A helical minibinder against a DUF3024 protein

The target was a DUF3024 domain-containing protein from Desulfuromonadia, possibly a single domain of it.

Target sequence: MRRMSTVMELPELLKKRAEKLLFTFCQQAADDEFRPRHIRYRIEGLHINLYEVRRSAQNPEQHKQLPMAKLRYSPELNQWTLHHQNGEHWQLYLNITPTLELSKLFSAIQQDPLGFFWQE

Its site combined strands carrying R72, S74, Q79, T81, H83, H84, Q91 and L92 with loops carrying E76, L77, L94, T97, P98, L114, G115 and F116. The binder had 67 residues in three helices.

Starting binder: QEEEEEEIAEFLERILRSNPGREARKAIRMAIQAIALMRLRRRAAETEDPEAKARFERRIRLYFEEN

The two are predicted to dock like this:
């Protein structure tokens, strides 16, 4: 799986696996009976950026995308780290161990017991 | 030391759940993160396995990295 070259993009196989899991995560969040949430993602280099889509309070026919989480892949460690917003910067979420298992990170975002990802 | 840190974190989480004002919630979240960082630094210092130690130290470095 690992190559000795410097690559600024996710390996194709890892990207396809991530896209499959992202699709499932976004669908499950939208289908939640208690609190449906609308999530979009963008894969940029080694990062996955997650956004919550909300209606604008000032113009309900318009939508805004609120950055909520960033997942960063480390080729050296073959793992993902989860980051939350801190002002205009992203900061490592210390309450979960980095992992290759994206589903664990998605579950942490969804549960959000400390309120780091879902803003009010 | 570890028990005290755990008790403080649990206390802060309880306050956070009482829905204090926005600025208080922000300050409390940062305090919980500071405790988590202290625990991570301790693990890095106490771990003898060089590979495990390097992984803890990388997490500490990433915490302070600008994005």
């Amino acid at each position: 799986m690992r190559r000795m070259s410097t690559v600024m993009e996710l390996p194709e196989l890892l990207k396809k696996r991530a896209e499959k899991l992202l699709f499932t995560f976004c669908q499950q969040a939208a289908d939640d009976e208690f609190r449906p949430r609308h999530i979009r993602y963008r894969i940029e280099g080694l990062h996955i950026n997650l956004y919550e889509v909300r209606r604008s309070a000032q113009n309900p026919e318009q939508h805004k995308q609120l950055p909520m989480a960033k997942l960063r892949y480390s080729p050296e460690l073959n793992q993902w780290t989860l980051h939350h917003q801190n002002g205009e910067h992203w900061q490592l979420y210390l309450n979960i161990t980095p992992t290759l298992e994206l589903s664990k990170l998605f579950s942490a975002i969804q549960q959000d017991p400390l309120g780091f990802f879902w803003q009010e | 030391q570890e028990e005290e840190e755990e008790e403080i974190a649990e206390f802060l989480e309880r306050i956070l759940r009482s829905n204090p004002g926005r600025e208080a919630r922000k300050a409390i979240r940062m305090a919980i993160q500071a405790i988590a960082l202290m625990r991570l630094r301790r693990r890095a210092a106490e771990t003898e396995d060089p590979e495990a130690k390097a992984r803890f130290e990388r997490r500490i470095r990433l915490y302070f990295e600008e994005n």

All structures and binding effects here, however plausible, were computed and not measured. Each design was made from, and compared with, the best so far, called the parent.

The variant with R to M at position 59, in the third helix, was predicted to gain affinity. Arginine had rested on target P98, while methionine also reached L92. A flexible, uncharged side chain probably suited this greasy patch better. This design became the parent.

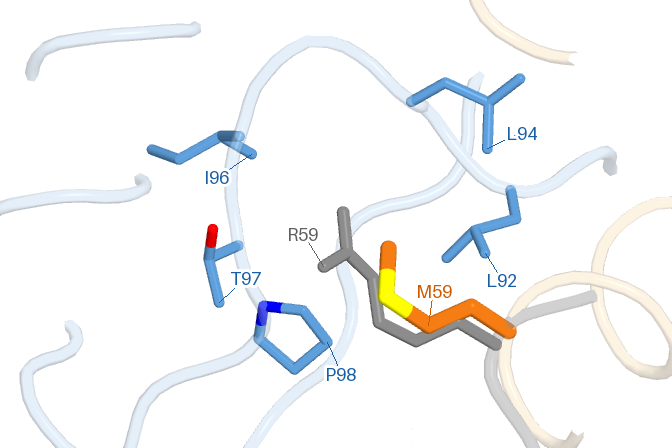
R to M at position 59 near target L92 and P98, with the old side chain gray, the new one orange and target residues blue. These views use one predicted model apiece and draw its polar contacts as dashes; some don't hold up in repeat predictions, and the text doesn't count them.

Replacing M with Q at position 30 and R with Y at position 58 rendered the binder more potent in the prediction. In the second helix, glutamine brushed target N86, where methionine had made no lasting contact. Tyrosine kept arginine's contact with target L77 and laid its ring against S74. Either replacement could have helped, and both were carried forward.

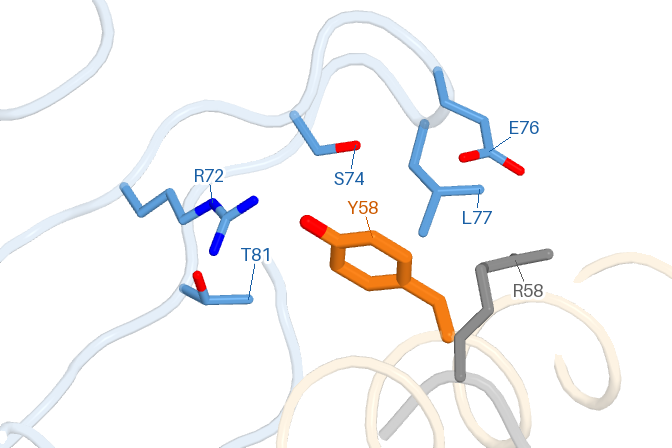
R to Y at position 58 near target S74 and L77.

The binder was next altered by M to F at position 59 and L to F at position 62. Its predicted grip was thereby greatly loosened. Methionine had lain against target L92 and P98, and leucine against R72, T81 and H83, but the new design could not be placed reliably. One or both rigid rings may have been too bulky. The parent stayed.

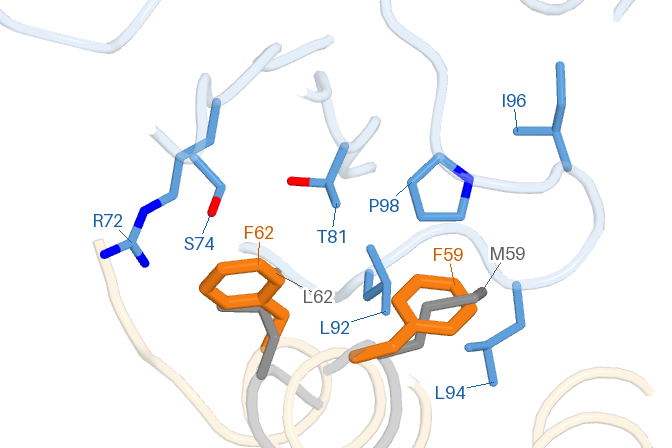
M to F at position 59 and L to F at position 62 near target T81, L92 and P98.

For Y to R at position 63, computed affinity was similar to the parent's. Like tyrosine, arginine hydrogen-bonded to target Q91 and lay against Q91 and L94, though it traded packing on L92 for a bond to that residue's backbone. Its long stem apparently substituted for the ring. It was not adopted.

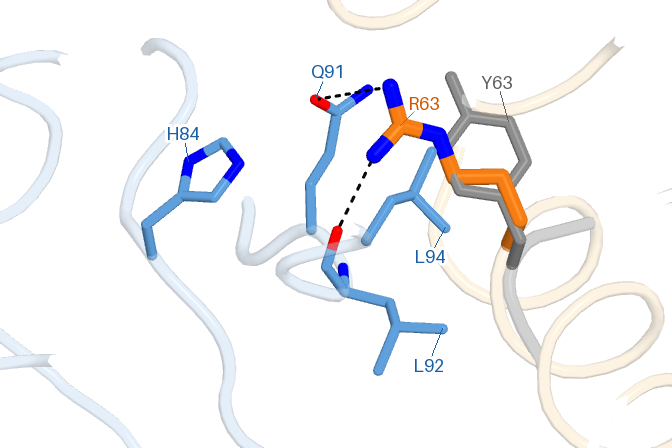
Y to R at position 63 near target Q91, L92 and L94.

The variant with E to N at position 13 and Y to F at position 63 was predicted to lose affinity. In the first helix, the shorter asparagine only grazed target L114, on which glutamate had rested. Phenylalanine kept tyrosine's packing but lacked the hydroxyl to bond with target Q91. The two effects could not be separated, and both replacements were dropped.

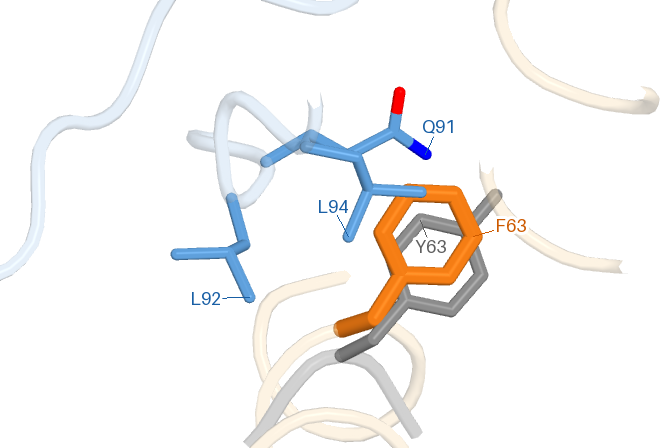
Y to F at position 63 near target Q91, L92 and L94.

R to Q at position 55 made the binder more potent, as modelled. In the parent, arginine had only skimmed target L77 and P98. Glutamine hydrogen-bonded to target Q79 and the backbone of P98, suggesting that a shorter, neutral amide fitted there better. This became the parent.

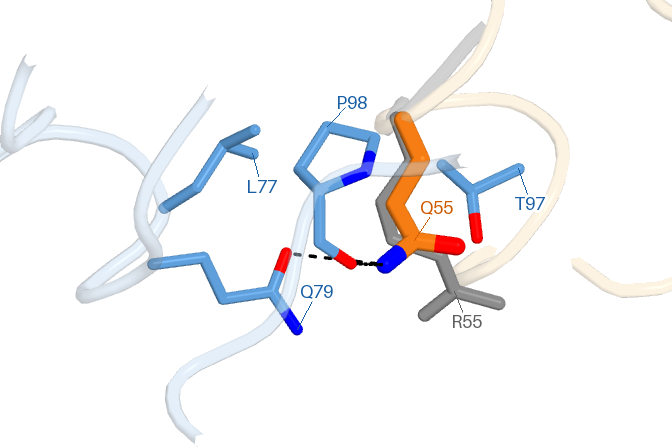
R to Q at position 55 near target Q79 and P98.

With Y to F at position 58 and E to Y at position 65, the binder's predicted grip was loosened. Phenylalanine stayed against target S74 and L77 but lost tyrosine's hydrogen bond to S74 and its contact with E76. Position 65 gave up a faint contact with target R72. Either loss might have mattered, and neither replacement was kept.

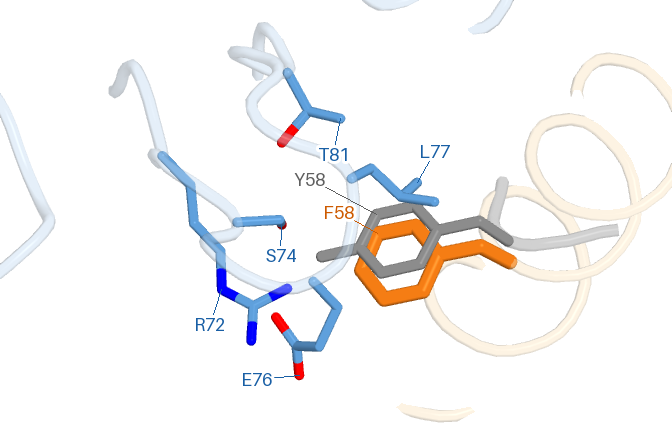
Y to F at position 58 near target S74, E76 and L77.

For M to S at position 59, computed affinity was lower than the parent's. Methionine had spanned target L92, L94, T97 and P98, whereas serine scarcely reached L92 and P98. The small polar group probably left the patch unfilled. Methionine was retained.

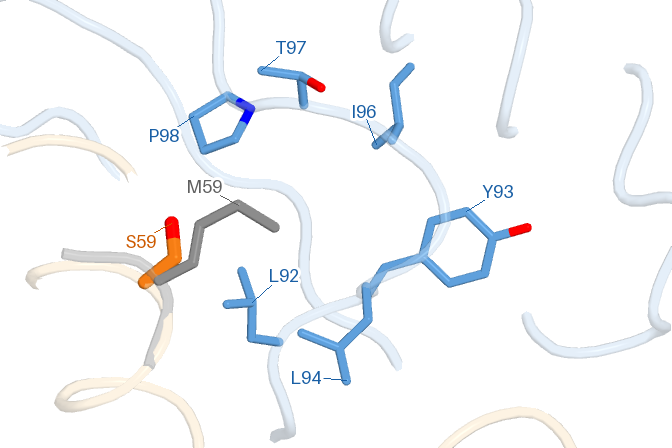
M to S at position 59 near target L92, L94, T97 and P98.

The variant with E to A at position 4 and Y to V at position 58 was predicted to keep about the parent's affinity. Position 4 made no lasting target contact in either form. Valine lost the bond to target S74 but still met E76 and L77, and new contacts, including a salt bridge from binder E65 to target R72, may have compensated. Tyrosine's hydroxyl thus seemed dispensable, though the parent stayed.

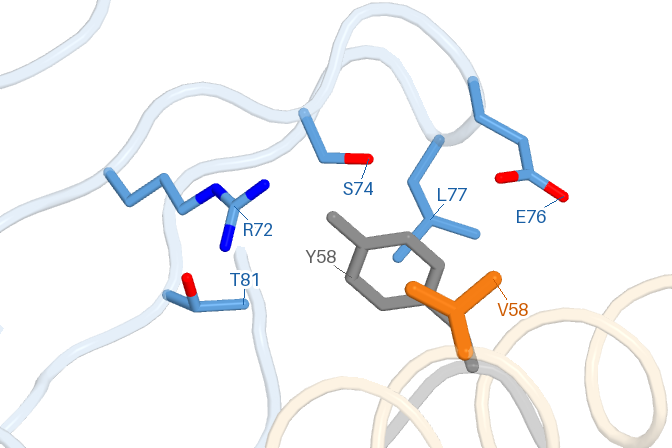
Y to V at position 58 near target S74, E76 and L77.

R to A at position 29 rendered the binder less potent in the prediction. Arginine had hydrogen-bonded to the backbone of target G115 and lain along G115 and F116. Alanine kept only the F116 contact, and having no side-chain donor probably cost it the hold on this loop. It was discarded.

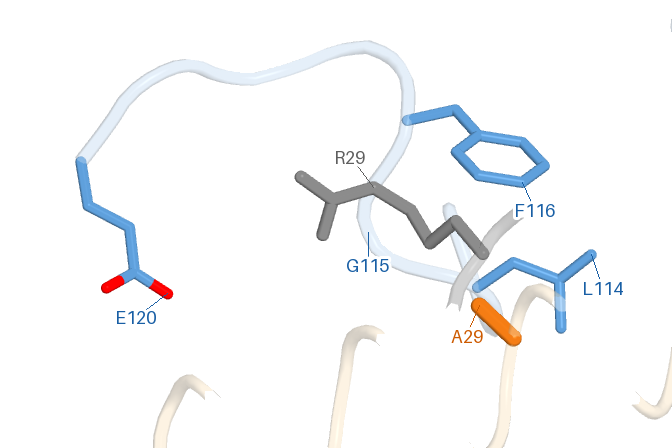
R to A at position 29 near target G115 and F116.

The binder was then altered by Q to M at position 33 and M to E at position 38. Its modelled grip was thereby weakened. Methionine at 33 lay against target L94 and F116 but could not reproduce glutamine's hydrogen bonds to H84 and the L92 backbone. That was the likelier cause, although position 38, without steady target contact before or after, might have acted indirectly. Both were dropped.

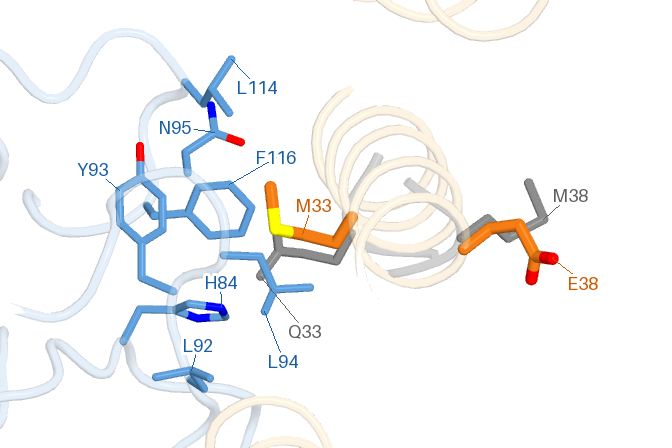
Q to M at position 33 and M to E at position 38, with target H84, L92, L94 and F116.

With E to K at position 13, predicted affinity fell below the parent's. Lysine, like asparagine earlier, made only glancing contact with target L114. Glutamate seemed to sit better against it, though the contacts did not show why. The parent was unchanged.

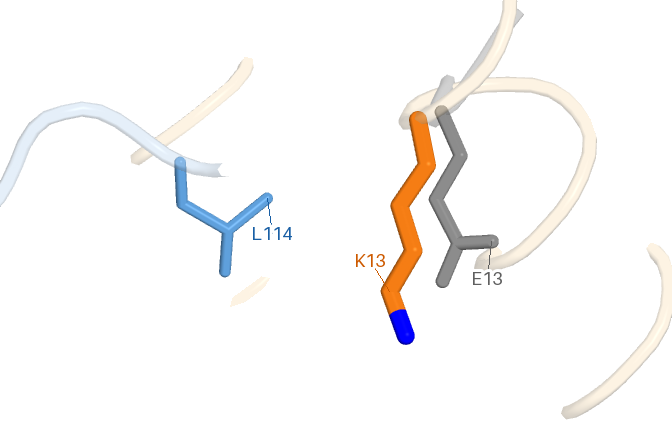
E to K at position 13 near target L114, with the old binder laid onto the new pose.

The variant with K to G at position 26, R to N at position 61 and E to L at position 66 was expected to lose affinity. Position 26 had no steady target contact either way, though glycine can destabilize a helix. Asparagine lost arginine's salt bridge to target E76. Leucine lost glutamate's bonds to target H83 and the L92 backbone, along with its packing. No single cause could be assigned, and none of the three was kept.

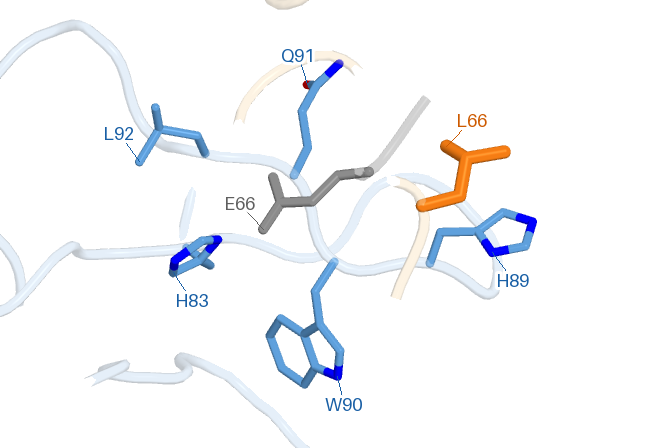
E to L at position 66 near target H83, W90, Q91 and L92.

L to Y at position 37, A to K at position 54 and Y to F at position 63 together raised the binder's predicted potency. Tyrosine, like leucine, only grazed target L94, while lysine rested on L77, which alanine had hardly reached. Phenylalanine kept its packing without bonding to target Q91, which gained a hydrogen bond from binder Q30. No replacement could take sole credit, but phenylalanine's acceptability here cast suspicion on the earlier asparagine at 13. All three entered the parent.

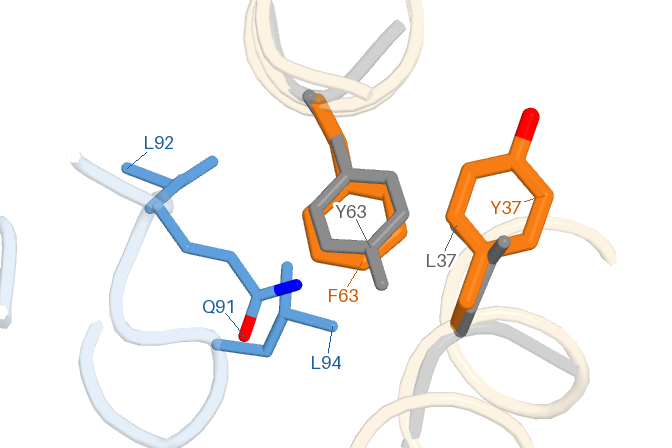
L to Y at position 37 and Y to F at position 63 near target Q91, L92 and L94.

After Q to F at position 33, the binder's computed grip was looser. The ring lay against target Q91 and L94, but glutamine's hydrogen bonds to H84, Q91 and the L92 backbone vanished, as did those from binder Q30 to target N86 and Q91. As with methionine, packing apparently could not replace polar bonds here. Glutamine stayed.

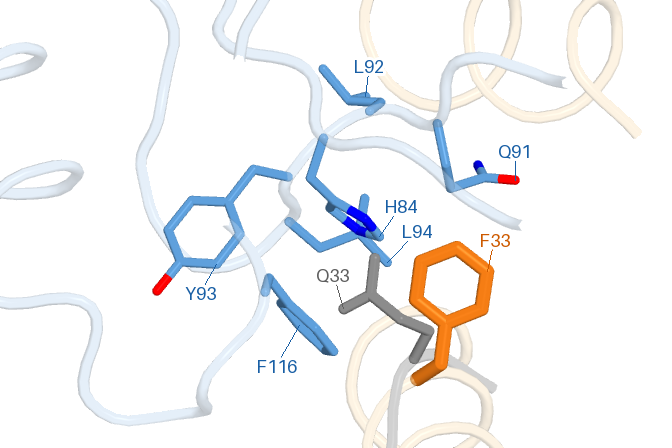
Q to F at position 33 near target H84, Q91, L92 and L94.

For R to E at position 29, A to P at position 36 and F to Y at position 56, predicted affinity was far below the parent's. Glutamate lost arginine's whole hold on target L114, G115 and F116, plausibly because it cannot donate to backbone carbonyls. Proline still met target L94 but may have distorted the second helix, and tyrosine loosened the contact with T97. Their shares of the loss were unknown, and all were dropped.

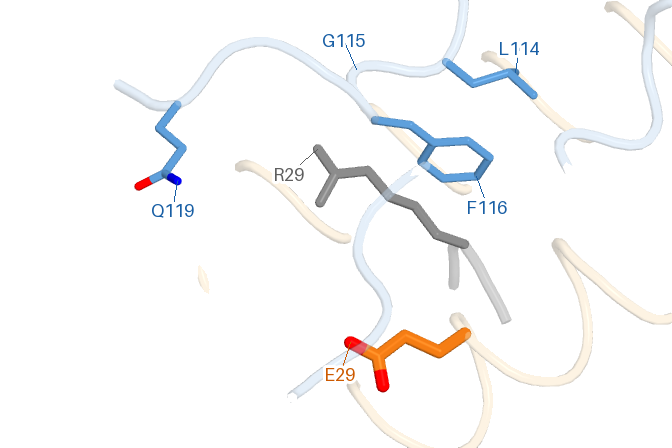
R to E at position 29 near target L114, G115 and F116.

The variant with K to N at position 54 was predicted to keep roughly the parent's affinity. Asparagine only brushed target E76 and L77, so lysine's closer packing on L77 probably contributed little. Lysine was retained.

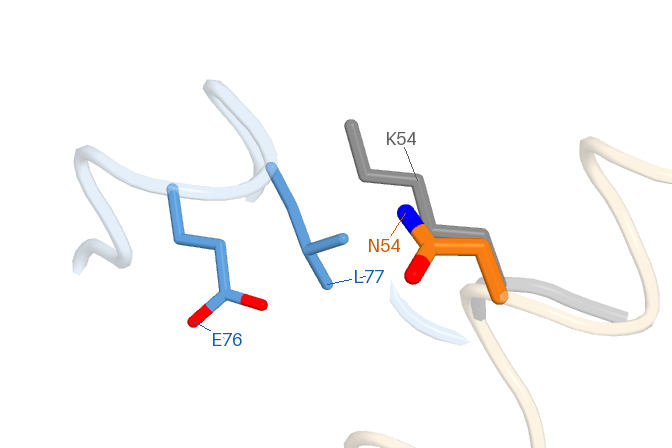
K to N at position 54 near target E76 and L77.

The best design overall was therefore the parent carrying Q30, Y37, K54, Q55, Y58, M59 and F63. It had a confidently modelled interface and was predicted to bind far better than the start.

Final binder: QEEEEEEIAEFLERILRSNPGREARKAIRQAIQAIAYMRLRRRAAETEDPEAKKQFEYMIRLFFEEN

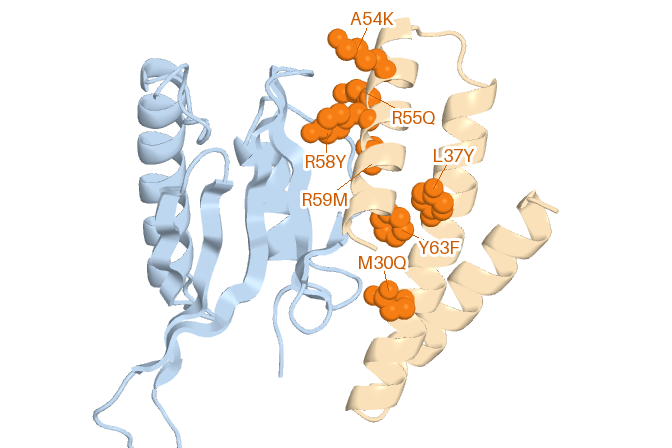
The final complex, with the target pale blue, the binder pale orange and side chains that differ from the start as orange spheres.

The predictions favored a hydrophobic center with well-placed polar groups around it. Binder position 59 did best with flexible methionine across target L92, L94, T97 and P98, with leucine at 62 nearby. Glutamine suited position 33, bonding to target H84, Q91 and the L92 backbone, and position 55, bonding to Q79 and the P98 backbone. The target loop from L114 to F116 favored binder R29 and E13. Positions 54, 58 and 63 tolerated more variety, while the evidence for binder Q30, R61 and E66 came only from combined replacements.

The predictions argued against serine at 59, phenylalanines at 59 and 62 together, hydrophobic replacements at 33, and giving up arginine at 29 or glutamate at 13.